# Nanobody mutations against a Mesorhizobium hydantoinase B/oxoprolinase domain-containing protein

Target sequence: MPGVPDEVIRACHDAIESAAAPFGATRVRVSSAGLVRQLSRDTISAPVEVSIDYVRQGSVETRQAPIKCELNATGSVIGLT

Starting nanobody, numbered sequentially like the target: EVQLVESGGGLVQPGGSLRLSCAASGFAIILGSMAWFRQAPGKEREFVAESRPPGGTNYGASVVGRFTMSRDDSKNTVYLQMNSLRAEDTAVYYCAARTGRGGRTRFDYWGQGTLVTVSS

All structures and binding effects here were computed, not measured.

## Round 1: G32M

The binder's G32, in CDR1, only grazed the target's F23. With G32M, the binder was predicted to hold the target far less firmly than the starting design, the initial reference. No reliable pose emerged, suggesting that methionine needs more room than this site offers.

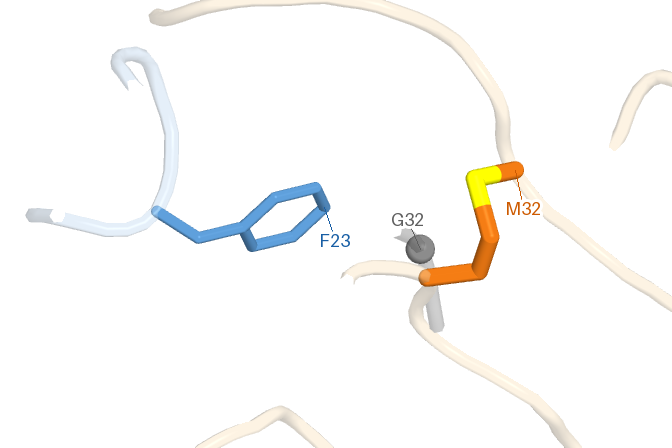
G32M beside the target's F23, overlaid on the reference pose, with the old side chain gray, the new one orange and target residues blue. Only one of the repeated predictions is pictured each time, with dashes for its possible hydrogen bonds; the description keeps to bonds found in a majority of the models.

## Round 2: G26A

G26, in CDR1, brushed the target's L80 and T81. For predicted binding, G26A was beneficial, and it became the reference. Alanine kept only a faint touch on T81, so contacts don't explain the gain, though it may have stiffened the loop.

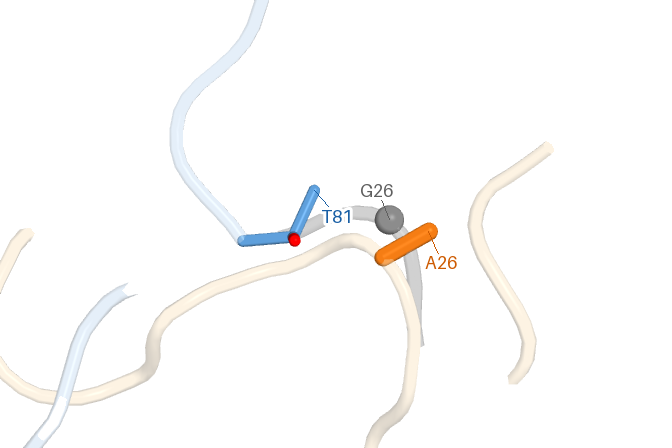
G26A with the target's T81.

## Round 3: A28L

A28, in CDR1, rested against the target's I67 and T81. My read of the prediction for A28L was a probable loss in affinity. Leucine additionally reached the target's L80, but the binder's I30 and L31 both lost the target's I67, and L31 also lost L80. The larger side chain seemingly displaced its neighbours.

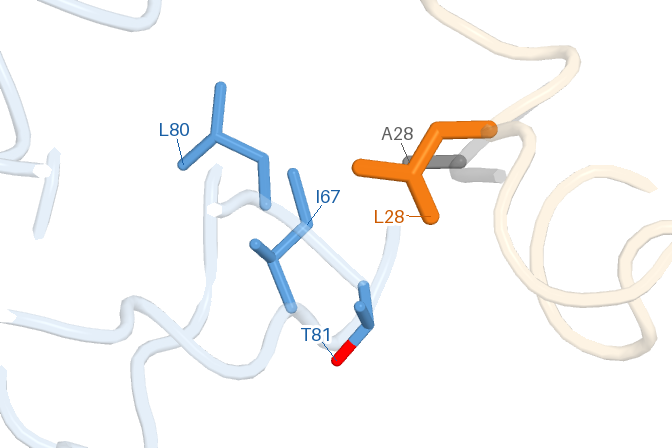
A28L with the target's I67, L80 and T81.

## Round 4: P53S

P53, in CDR2, lay against the target's F23 and Y54, and its backbone hydrogen-bonded to the target's R63. In the P53S variant, predicted recognition was far poorer than in the reference. The complex had no dependable pose. Small, polar serine may have sacrificed both proline's rigidity and its nonpolar contact.

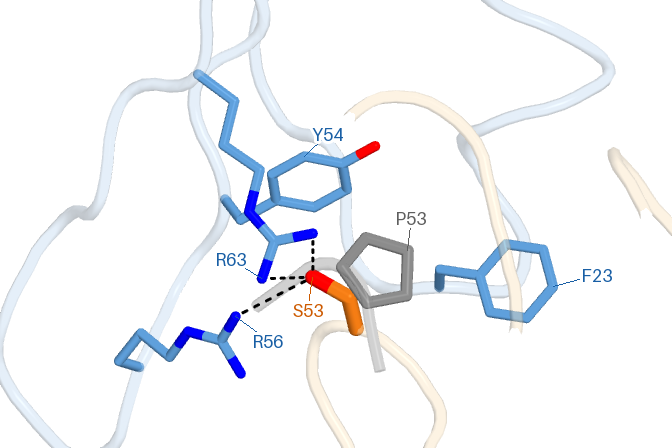
P53S with the target's F23, Y54, R56 and R63.

## Round 5: P53V

Valine was tried in place of the same proline, next to the target's F23, Y54 and R63. With P53V, the modelled binder held the target much less firmly, and its placement was again uncertain. Valine is nonpolar and similar in size, so proline's ring and backbone constraint probably mattered more than hydrophobicity alone.

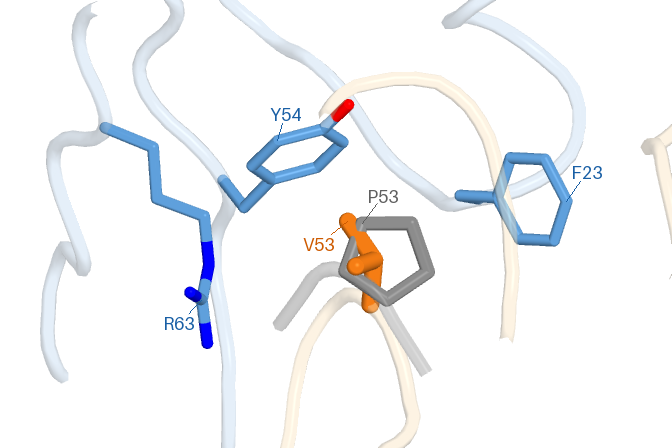
P53V with the target's F23, Y54 and R63.

## Round 6: F27Q

F27, in CDR1, made only glancing contact with the target's L80 and T81. For computed binding, F27Q was strongly detrimental. Glutamine leaned on L80 and hydrogen-bonded to its backbone, but the pose shifted. The binder's I29 and L31 gained backbone hydrogen bonds to the target's R63 and Y54, respectively, while its A28 lost the target's I67 and T81. Phenylalanine may have been supporting the shape of CDR1.

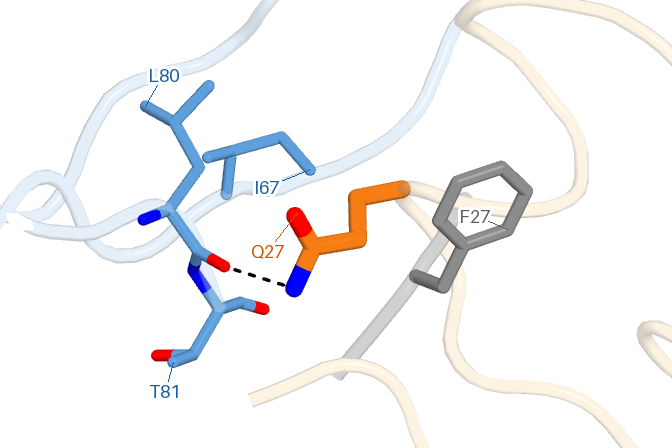
F27Q with the target's I67, L80 and T81, the old binder overlaid on the new pose.

## Round 7: T99L

T99, in CDR3, skimmed the target's F23. I read the prediction for T99L as a probable large loss in affinity. Leucine's contact with F23 was just as slight, leaving the drop unexplained.

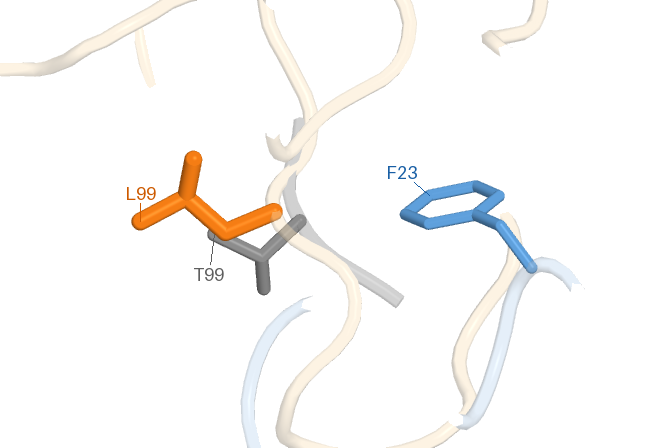
T99L with the target's F23.

## Round 8: G100D

G100, in CDR3, lightly touched the target's P22 and F23. In the G100D variant, modelled recognition fell far below that of the reference. No trustworthy pose was found. The loop may need glycine's small size or flexibility, and a charge is an awkward neighbour for these nonpolar residues.

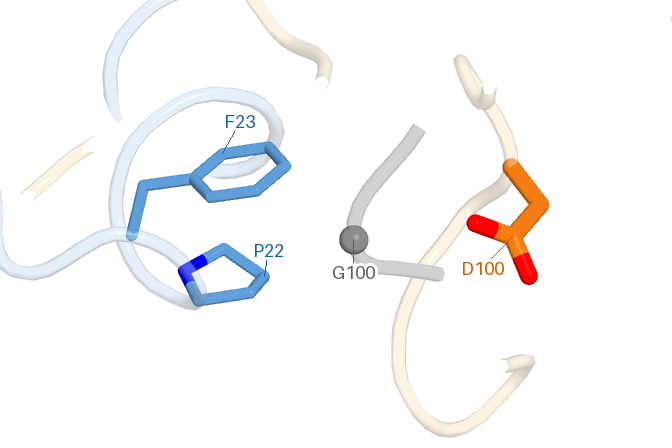
G100D with the target's P22 and F23, overlaid on the reference pose.

## Round 9: R98S

R98, in CDR3, had marginal contact with the target's F23. With R98S, the binder was expected to hold the target about as firmly, and the reference stayed unchanged. Serine still grazed F23, and the binder's P54 picked up the target's V55. The target's R63 lost its hydrogen bond to the binder's P53 and its salt bridge to framework residue D73, suggesting neither was essential.

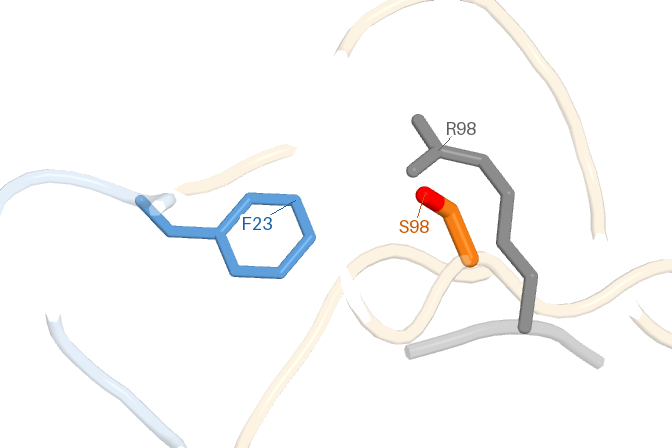
R98S with the target's F23.

## Round 10: G100I

Isoleucine replaced the CDR3 glycine bordering the target's P22 and F23. As far as predicted binding went, G100I was highly detrimental. It pressed against F23, but the binder's S33 lost its own contact with that ring. Since charged and nonpolar replacements both fared badly, bulk or lost flexibility seems the likelier problem.

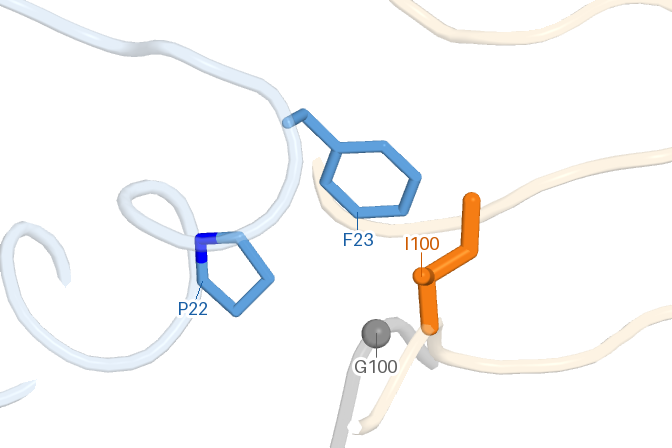
G100I with the target's P22 and F23.

## Round 11: S33I

S33, in CDR1, sat against the target's F23. My read of the modelling for S33I was a probable gain in affinity, and it joined G26A in the reference. Isoleucine kept the F23 contact and plausibly suited the aromatic ring better than a hydroxyl did. The gain came even though the target's Y54 lost a backbone hydrogen bond from the binder's I30 and contact with its P53.

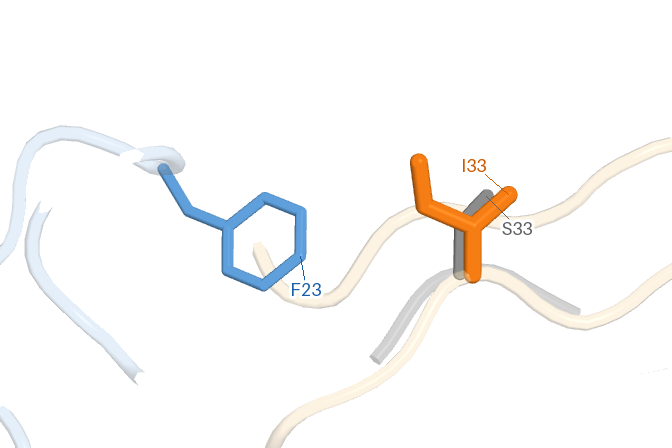
S33I with the target's F23.

## Round 12: P54F

The binder's P54, in CDR2, nestled against the target's F23 and Y54. In the P54F variant, predicted recognition was much poorer than in the reference. Phenylalanine kept both partners and added the target's I52 and R63, while the binder's G55 lost its backbone hydrogen bond to the target's E61. Despite the extra contacts, a bulky ring without proline's constraint may have strained the turn.

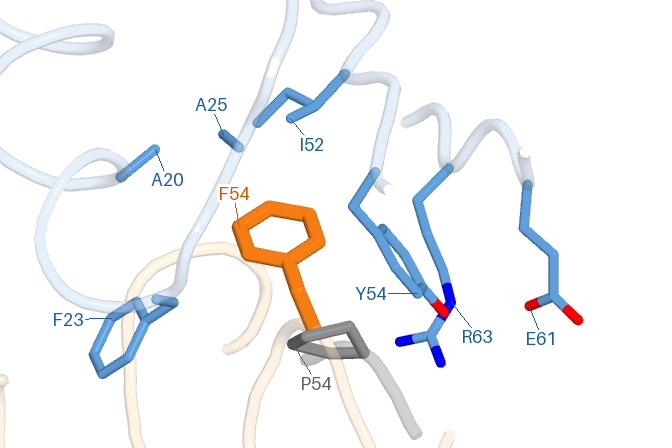
P54F with the target's F23, I52, Y54, E61 and R63 among the surrounding residues.

## Round 13: I30W

I30, in CDR1, fitted among the target's I52, R63, Q64, A65 and I67. With I30W, the binder's computed hold on the target was far weaker. It had no convincing pose, probably because tryptophan was too large for a site that isoleucine already filled.

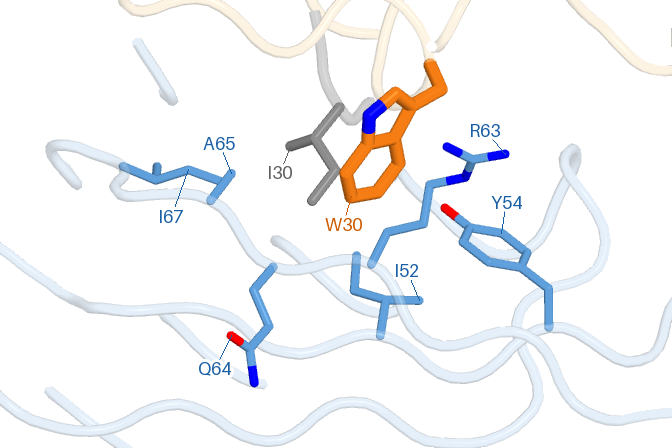
I30W with the target's I52, Y54, R63, Q64, A65 and I67.

## Round 14: G56T

The binder's G56, in CDR2, had no consistent contact with the target. For predicted binding, G56T was beneficial, and it was carried into the reference. Threonine only brushed the target's R56, but its neighbours rearranged. The binder's P54 left the target's F23, settled against R63 and took over the backbone hydrogen bond to it from P53. The binder's G55 lost its bond to the target's E61. The benefit therefore probably came from reshaping the loop.

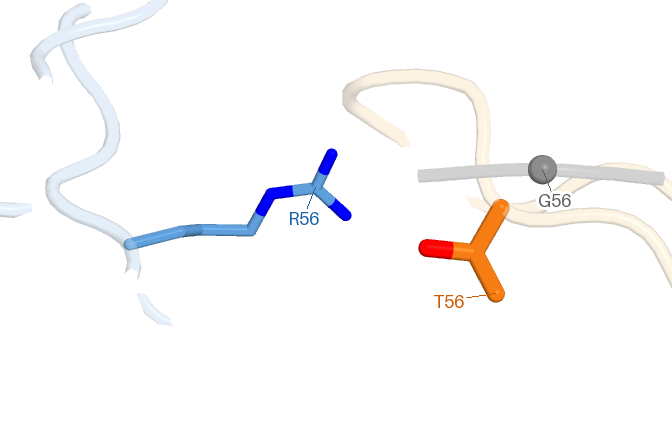
G56T with the target's R56.

## Round 15: P53M

In the updated reference, the binder's P53 rested on just the target's F23. I read the P53M prediction as a probable steep loss in affinity. No credible pose remained, and a flexible nonpolar chain was apparently no substitute for proline's ring.

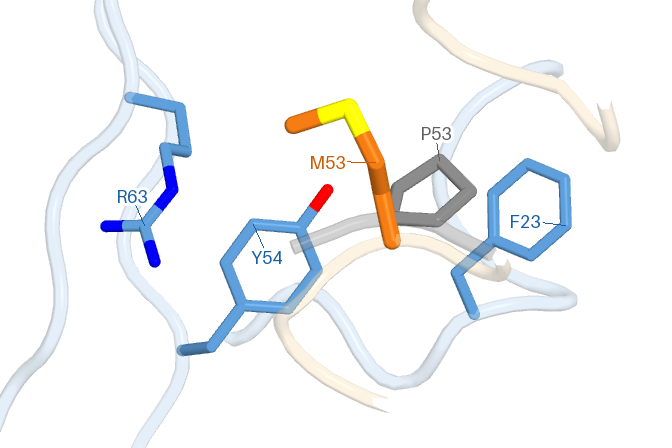
P53M with the target's F23, Y54 and R63, overlaid on the reference pose.

## Round 16: P53R

Arginine replaced that same proline beside the target's F23. In the P53R variant, computed recognition was far poorer than in the reference, again without a reliable pose. Polar, branched, long and charged replacements had all fared alike, which points to proline shaping CDR2.

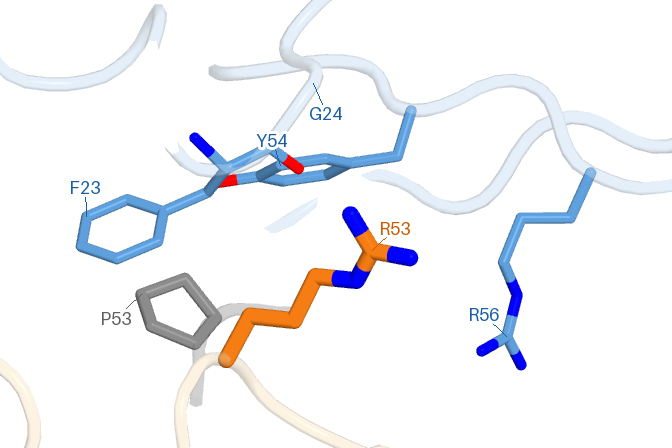
P53R with the target's F23, G24, Y54 and R56, overlaid on the reference pose.

## The best design and what the target wants

The best design combined G26A, S33I and G56T. It was predicted to bind far better than the starting nanobody, with a confidently modelled interface.

Final sequence: EVQLVESGGGLVQPGGSLRLSCAASAFAIILGIMAWFRQAPGKEREFVAESRPPGTTNYGASVVGRFTMSRDDSKNTVYLQMNSLRAEDTAVYYCAARTGRGGRTRFDYWGQGTLVTVSS

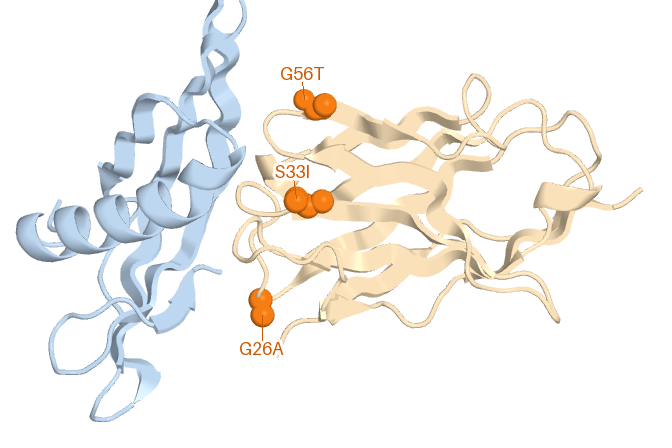
The final complex, with the target pale blue, the binder pale orange and the side chains changed from the start as orange spheres.

The predictions favor a snug, largely nonpolar CDR1. The binder's small A28 meets the target's I67 and T81, and its I30 sits on the strand surface around the target's I52, A65 and I67. Its L31 bridges the target's helix (I16, A19, A20) to I67 and L80.

The target's F23 is covered by the binder's I33, R52 and P53, with isoleucine preferred over serine at 33. Proline is favored at both 53 and 54, the latter contacting the target's Y54 and hydrogen-bonding to its R63. In CDR3, R101 hydrogen-bonds to the target's S18, although it was never varied, nor were the binder's L31 and R52.

At the edges, the predictions favor alanine at binder position 26 and threonine at 56, and they tolerate serine at 98. They argue for keeping the binder's F27 and T99 and against adding bulk at its positions 28, 30, 32, 54 and 100, where even new contacts came with weaker predicted binding.